# Editing an antibody Fv against a DUF4180 domain-containing protein

The target was a DUF4180 domain-containing protein from a Gammaproteobacteria bacterium, possibly just one domain of it. The site was mostly helical, with some adjoining loops.

Target sequence: MQFNQLSEVMTLLGESFDRGGGLIIRETELGENFFDLSTGLAGELFQKFCNYQQKLAIVIGDLGNYSERLQELASEHRKHQNVRCREF

Starting Fv: VH: EVQLVESGGGLVKPGGSLKLSCTASGFTFSSYPFSWVRQTPEKRLEWVAFINNGGNIIYYPDTVKGRFTISRDNAENTLYLQMSSLKSEDTAIYYCARLRGVVPEYWGLGTTLTVSS VL: DIQMTQSPSSLSASLGGRVTITCKASQDISGFVAWYQHKPGKGPRLLIHYNKDLQPGIPSRFSGSGSGRDYSFSISNLEPEDVATYYCLQLDFFQSFGAGTKLELK

A model of the two together, with the target as the first chain:
């Protein structure tokens, strides 16, 4: 099931707790709204994982295929211990 | 059917200790995080403890930190709250709650703690 | 800590009527609010999660709305079983409940 709505953030937090405090999300598990920063979805996901001190890794094949704002958001959270974006 | 049954409440003097239990049935206990939430005599709801499914991630608010200990026994499908250095303001109905993600979704009926001289 | 200011503390309304309860958060909580019904002798019942999403089995006469810091919960077509205390809960950073609203029928 693709993550595509703000209401699903709490479900992903629960999965992070199930996995010992971290979650890896692959590009194929992300819906269109995640990549559209005007929705606020990516920002809220990152912020909640930081708030609850859960680690998050987003694995994307080619980050350059996405908006400059998503790339900036990914870069900003890459500097924090809790949230990381990675390319294959 | 999801069932949560709290027990272990009672009357305790200030400075005393008490351990609450919450026995779960109707679901895979080890798959869910839990919280303890209390309702004061003034009818306020207050979160007092969180524990993840594996028992290795635990949080408390400052009001109870250092006095309360949440734990779980996944083999016995039981959640615990060990309370010590009890104060009159700890008087409340204590609920265990099964979380979906971080949202308290299913609650027990509660067990009453009274802290009084 | 995020504080939730819930109002009113109590209200009375007629059967078939409509009531609205509000919660104001001390900071933007981005819709991470849930609403609970609580009756004496029972555990709280989750009605609405994530601002507007009804739990399975909850009638559509219950609704939630709002954004930012300001959130509302409404019950339409009031029925006798709606007599209860209602609470908001923020989930943006751990858990903080509003003070509750006691609903009575006239």
């Amino acid at each position: 099931m693709q993550f595509n709505q703000l209401s699903e953030v709490m479900t992903l937090l629960g999965e992070s707790f199930d996995r010992g405090g971290g979650l890896i999300i692959r590009e194929t598990e992300l819906g269109e709204n995640f990549f559209d920063l005007s929705t606020g979805l990516a920002g809220e996901l990152f912020q909640k994982f930081c708030n609850y001190q859960q680690k998050l890794a987003i694995v994307i094949g080619d980050l350059g295929n996405y908006s400059e704002r998503l790339q900036e958001l990914a870069s900003e959270h890459r500097k924090h211990q809790n949230v990381r974006c990675r390319e294959f | 059917e999801v069932q949560l049954v709290e027990s272990g409440g009672g009357l305790v003097k200030p400075g005393g200790s008490l351990k609450l239990s919450c026995t779960a049935s109707g679901f895979t206990f080890s798959s869910y995080p839990f919280s303890w939430v209390r309702q004061t005599p003034e009818k306020r709801l207050e979160w007092v403890a969180f524990i993840n499914n594996g028992g290795n991630i635990i949080y408390y608010p400052d009001t109870v930190k250092g006095r309360f200990t949440i734990s779980r026994d996944n083999a016995e499908n039981t959640l615990y709250l060990q309370m010590s250095s009890l104060k009159s303001e700890d008087t409340a109905i204590y609920y265990c709650a099964r979380l979906r993600g971080v949202v308290p979704e299913y609650w027990g009926l509660g067990t009453t703690l009274t802290v009084s001289s | 800590d995020i504080q939730m200011t819930q109002s009113p503390s109590s209200l009375s309304a007629s059967l078939g009527g409509r009531v609205t309860i509000t919660c104001k958060a001390s900071q933007d909580i981005s819709g991470f609010v849930a609403w609970y019904q609580h009756k004496p002798g029972k555990g709280p019942r989750l009605l609405i999660h994530y601002n507007k999403d009804l739990q399975p089995g909850i009638p559509s006469r219950f609704s939630g709305s709002g954004s930012g810091r300001d959130y509302s919960f409404s019950i339409s077509n009031l029925e006798p079983e709606d007599v209860a205390t209602y609470y908001c809960l923020q989930l943006d950073f751990f858990q903080s409940f509003g003070a509750g609203t006691k609903l009575e029928l006239k």

Numbering runs sequentially along each chain. Binder residues carry VH or VL, and all others are the target's. The helices contributed L6, S7, V9, M10, L13, G14, F17, D18, E44, K48, N51 and Y52, and the loops G20, G21, Q53 and Q54.

Every structure and effect described here was computed, and none was measured. Each candidate was made from the best design so far, called the reference, and compared with it.

## VL F32Y

VL F32 sat in CDR-L1 and had no assignable contacts, because the starting Fv could not be placed reliably on the target. With tyrosine there, the candidate was predicted to bind more loosely than the reference. Its placement was also uncertain, so contacts offered no explanation.

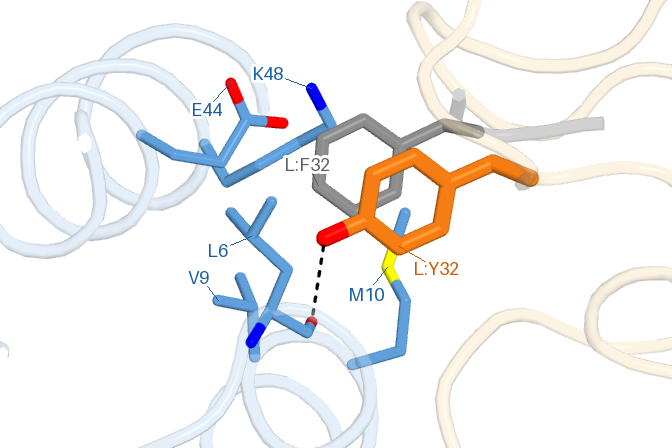
VL F32Y near target L6, V9, M10, E44 and K48, with the old side chain gray, the new one orange and target residues blue, as in all close-ups. The close-ups each come from a single predicted structure, whose polar contacts are dashed; only those that persist from model to model count as bonds in the text.

## VL F32W

The same phenylalanine, still without known contacts, became tryptophan. This boosted predicted binding, and the candidate became the reference. The complex now had a well-defined arrangement, with VL W32 lying against V9, M10, L13 and K48 and hydrogen bonding to E44. The indole probably suited this patch by combining a broad nonpolar face with an NH donor, in a geometry tyrosine could not match.

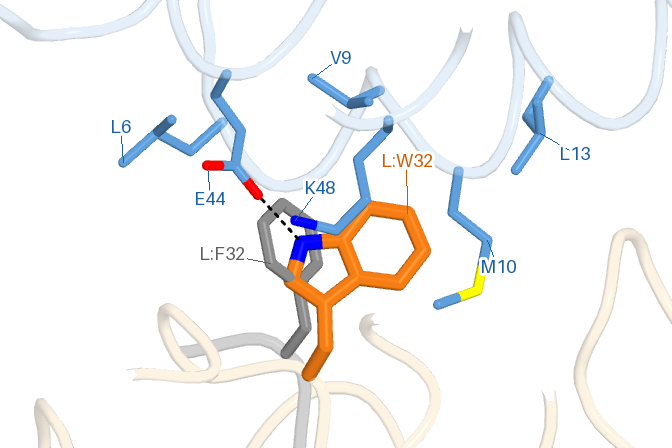
VL F32W beside target L6, V9, M10, L13, E44 and K48.

## VL W32L

Leucine replaced the tryptophan that covered V9, M10, L13 and K48 and bonded to E44. Set against the reference, this variant was a much weaker predicted binder. It had no dependable placement, suggesting that hydrophobicity without the indole's size and donor was insufficient.

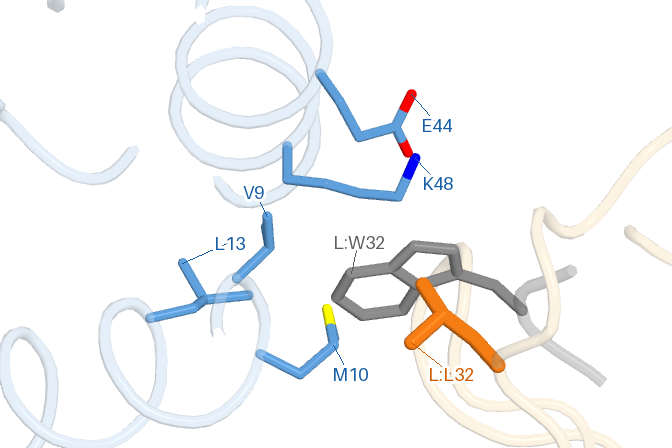
VL W32L with target V9, M10, L13, E44 and K48.

## VH N53K

VH N53, in CDR-H2, rested against D18. With lysine substituted, the modelled binding was far looser than the reference's, and the binding mode became unclear. A positive charge near aspartate can look attractive, but the long side chain may not have fitted where a compact amide did.

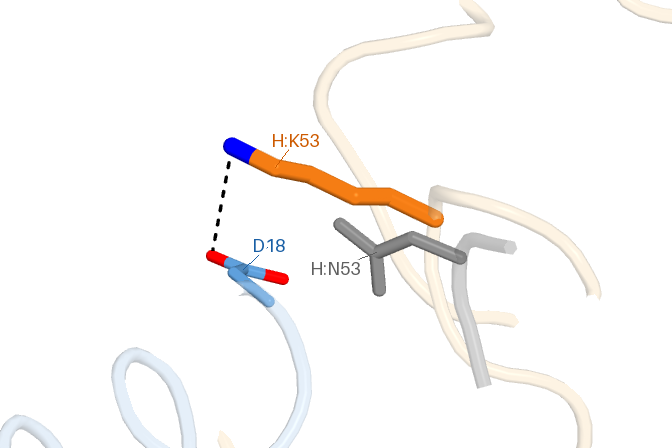
VH N53K next to target D18.

## VH R100P

VH R100, in CDR-H3, made no consistent contact with the target. Changing it to proline sharply reduced predicted binding. No reliable complex emerged, and no lost side-chain contact explained that. Proline restricts the backbone and lacks an amide hydrogen, so it may have distorted the loop.

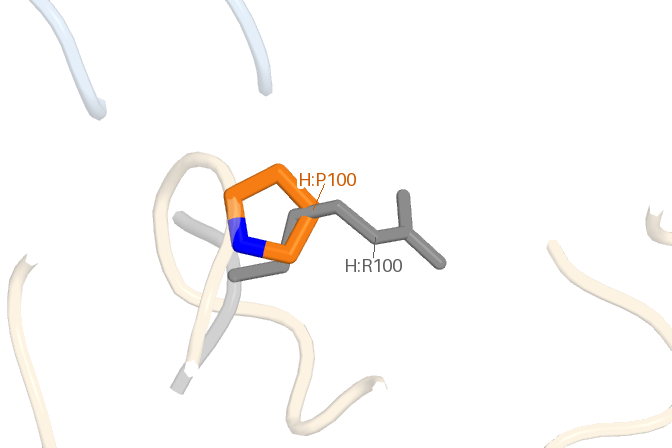
VH R100P, with no target residue close enough to draw.

## VH Y59R

VH Y59, in CDR-H2, lay against F17 and hydrogen bonded to Q54 and the Y52 backbone. The arginine variant was computed to be a weaker binder than the reference. Its position on the target was unresolved. Arginine can donate hydrogen bonds, but probably could not replace a rigid ring that both packed and positioned a hydroxyl.

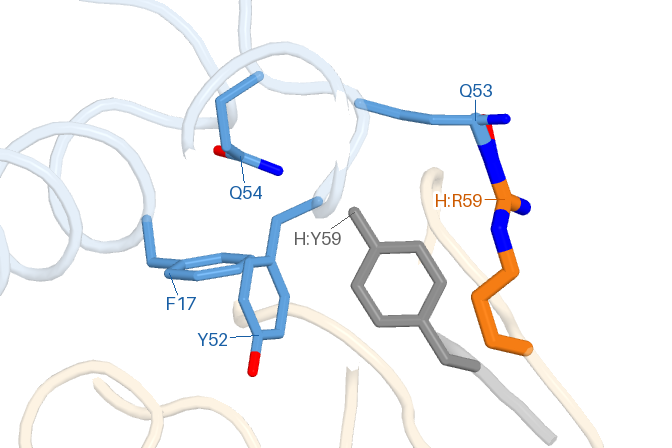
VH Y59R among target F17, Y52, Q53 and Q54.

## VL D92Y

VL D92, in CDR-L3, packed and formed a salt bridge with K48, bonded to N51 through its backbone, and sat near the like charge of E44. Tyrosine here gave a much looser predicted binder, with no trustworthy placement. The bulky ring may have crowded a spot suited to a short polar residue.

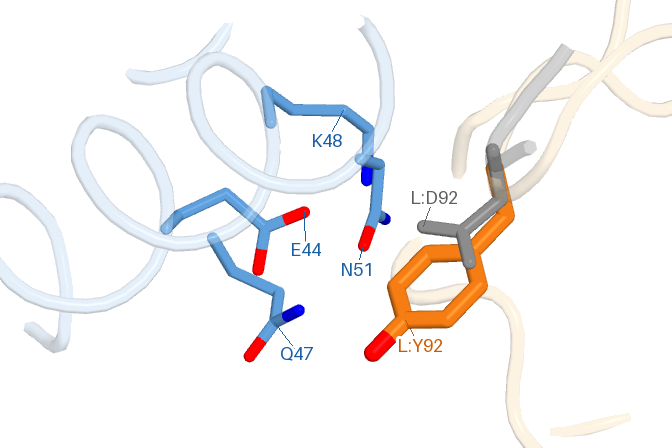
VL D92Y near target E44, Q47, K48 and N51.

## VH P33H

VH P33, in CDR-H1, had no persistent target contact. Swapping in histidine strengthened predicted binding, and this candidate became the reference. VH H33 touched F17 and D18 and hydrogen bonded to D18, so a small polar ring apparently served both neighbours. Elsewhere, the close approach between VL D92 and E44 disappeared, which may also have helped.

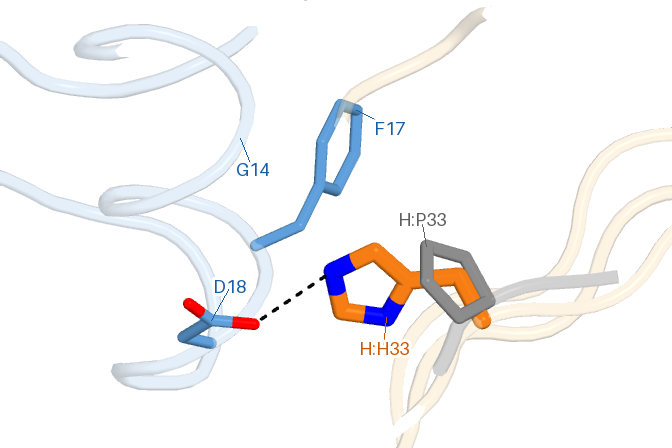
VH P33H facing target G14, F17 and D18.

## VL S30N

VL S30, in CDR-L1, hydrogen bonded to E44. The asparagine variant was predicted to be roughly equivalent to the reference and was not kept. VL N30 retained the bond and added packing against E44, but VL D92 again lay near that like charge. These effects may have cancelled, or either small donor may simply have sufficed.

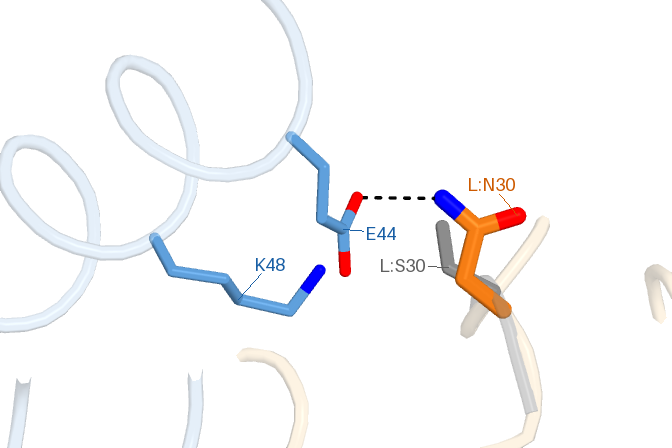
VL S30N beside target E44 and K48.

## VL D92N

In this reference, VL D92 had its packing and salt bridge with K48 and its backbone bond to N51. With asparagine, the candidate was modelled as a tighter binder and became the reference. A hydrogen bond to K48 replaced the salt bridge, and the other contacts stayed. A neutral amide of similar size probably engaged the lysine without the cost of partly burying a carboxylate in the vicinity of E44.

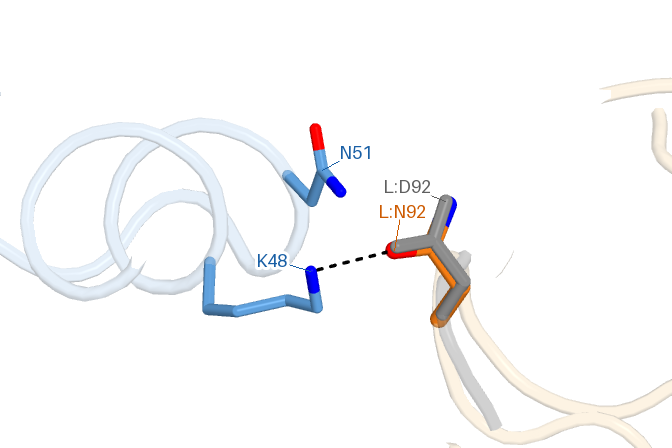
VL D92N with target K48 and N51.

## VL F94M

VL F94, in CDR-L3, met Y52 through both packing and a backbone hydrogen bond. Methionine greatly reduced predicted binding. The backbone bond survived but the packing did not, suggesting that a flexible chain was a poor substitute for ring-to-ring contact.

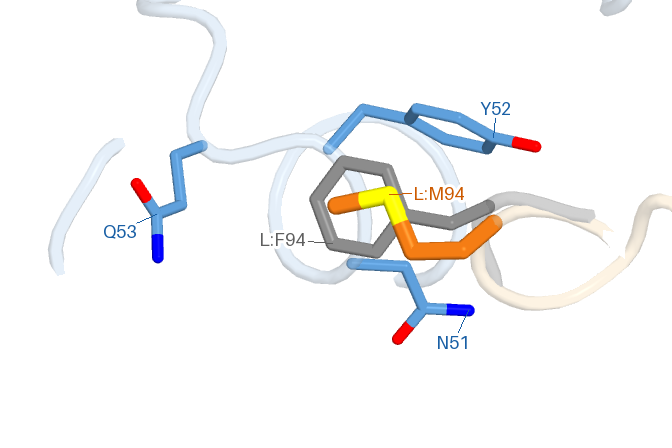
VL F94M near target N51, Y52 and Q53.

## VH I57T

VH I57, in CDR-H2, nestled against F17 and G20. The threonine variant was expected to bind far more weakly than the reference and could not be docked with confidence. Threonine kept the branching but was smaller and more polar, probably leaving this surface poorly covered.

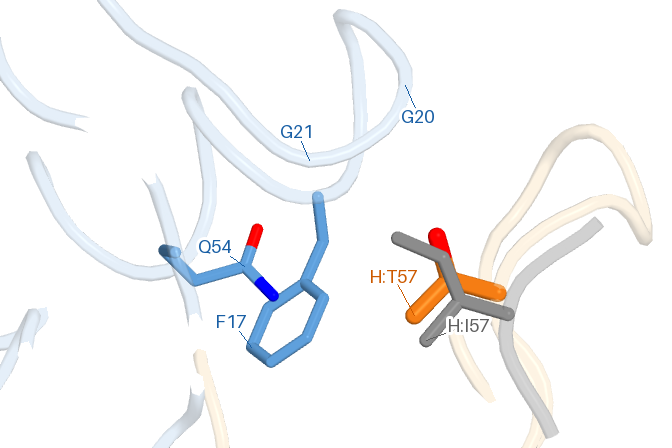
VH I57T beside target F17, G20, G21 and Q54.

## VH F50Y

VH F50, in CDR-H2, also pressed against F17. Adding a hydroxyl to make tyrosine gave much looser predicted binding. The arrangement of the complex became uncertain, perhaps because the hydroxyl had no room or no bonding partner.

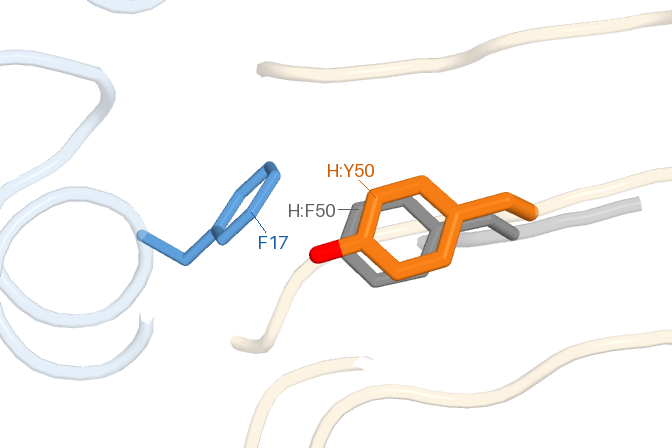
VH F50Y next to target F17.

## VL F94L

Leucine replaced the phenylalanine that packed on Y52 and bonded to it through the backbone. This reduced predicted binding. As with methionine, only the backbone bond remained at this position. VH Y59 and VL F93 gained contact with Y52, while VH V102 lost L13 and Y52, and VH V103 lost M10. The interface seemed to shift without making up for the missing ring.

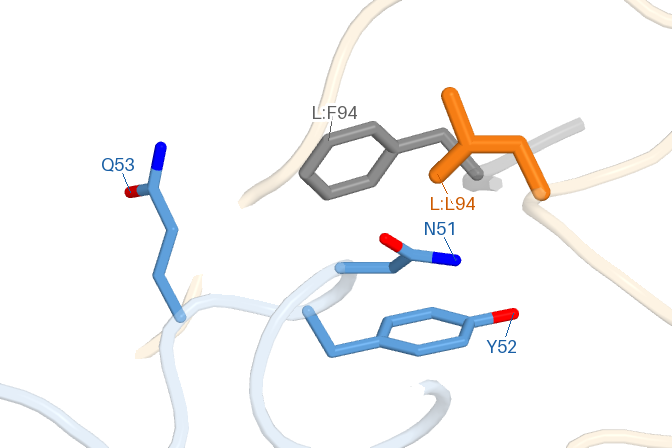
VL F94L near target N51, Y52 and Q53.

## VL L91E

VL L91, in CDR-L3, hydrogen bonded to Y52 through its backbone. The glutamate variant was a far weaker binder than the reference in the predictions, with no settled binding mode. A backbone bond need not depend on the side chain, so the likelier trouble was charge in nonpolar surroundings or a disturbed loop.

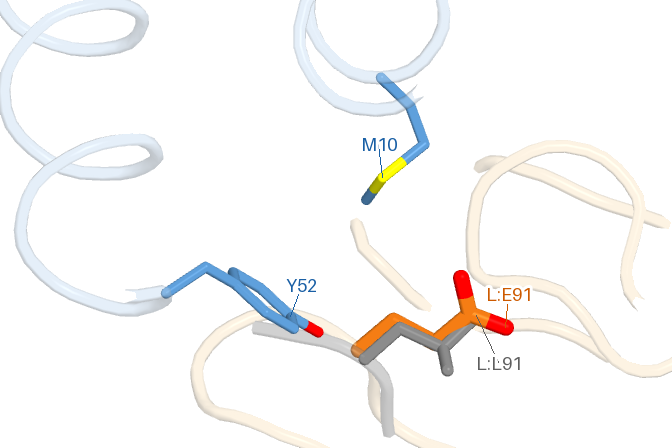
VL L91E with target M10 and Y52.

## VH H33W

VH H33 touched F17 and D18 and hydrogen bonded to the latter. With tryptophan, the candidate was computed to bind much more loosely, and its placement was unreliable. The indole was probably too large for the space histidine filled.

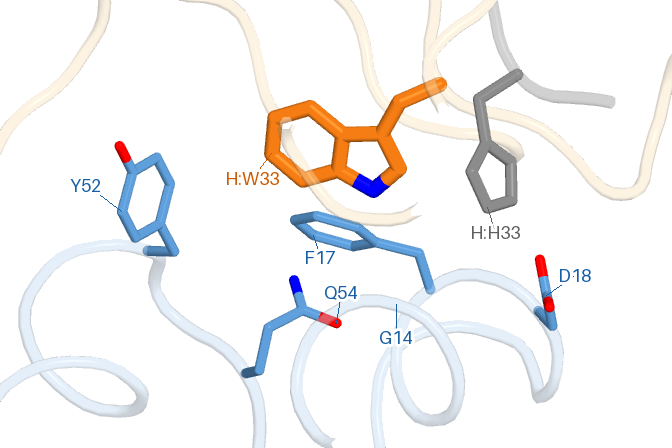
VH H33W among target G14, F17, D18, Y52 and Q54.

## VL Y50V

VL Y50, in CDR-L2, leaned on S7. Valine left predicted binding about where it was, so the reference stayed. VL V50 contacted M10 instead, as did VH V102, while VL W32 lost its bond to E44. The gains and losses may have balanced.

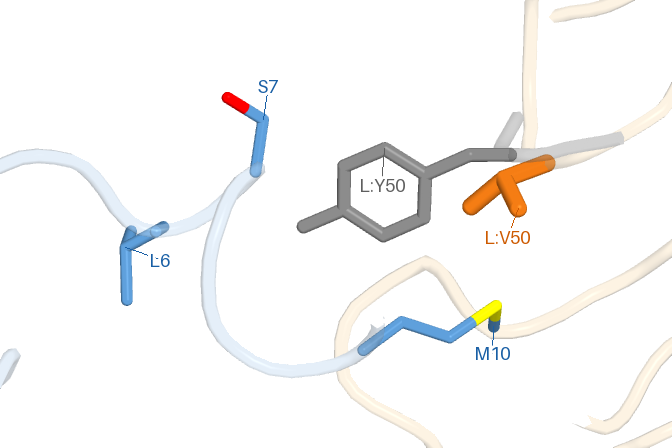
VL Y50V near target L6, S7 and M10.

## What the predictions favor

The best design carried VL F32W, VH P33H and VL D92N. It had a confidently modelled interface and was predicted to bind far better than the starting Fv.

Its sequence: VH: EVQLVESGGGLVKPGGSLKLSCTASGFTFSSYHFSWVRQTPEKRLEWVAFINNGGNIIYYPDTVKGRFTISRDNAENTLYLQMSSLKSEDTAIYYCARLRGVVPEYWGLGTTLTVSS VL: DIQMTQSPSSLSASLGGRVTITCKASQDISGWVAWYQHKPGKGPRLLIHYNKDLQPGIPSRFSGSGSGRDYSFSISNLEPEDVATYYCLQLNFFQSFGAGTKLELK

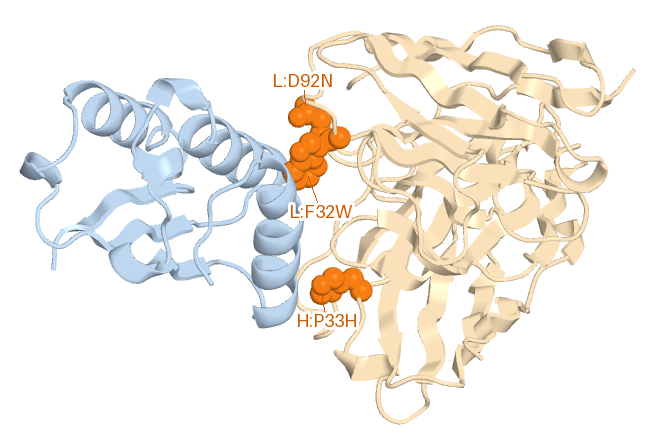
The whole final complex, with the target pale blue, the binder pale orange and the side chains that differ from the start as orange spheres.

Over V9, M10, L13 and K48, the predictions favored tryptophan at VL 32. Its broad ring seemed central, since its E44 bond could be lost in an otherwise comparable candidate. Around F17, they favored phenylalanine at VH 50, isoleucine at VH 57 and tyrosine at VH 59. Y52 was best served by an aromatic ring at VL 94 and backbone bonds from CDR-L3, with leucine retained at VL 91. VH V102 and VH V103 added nonpolar cover, though neither was varied.

The charged residues were best met by compact polar side chains: histidine at VH 33 and asparagine at VH 53 for D18, asparagine at VL 92 for K48, and serine or asparagine at VL 30 for E44. VL 50 tolerated either tyrosine or valine.

The predictions argued against bulky rings at VH 33 and VL 92, aliphatic replacements at VL 32 and VL 94, added polarity around F17, new charges at VH 53, VH 59 and VL 91, and proline at VH 100.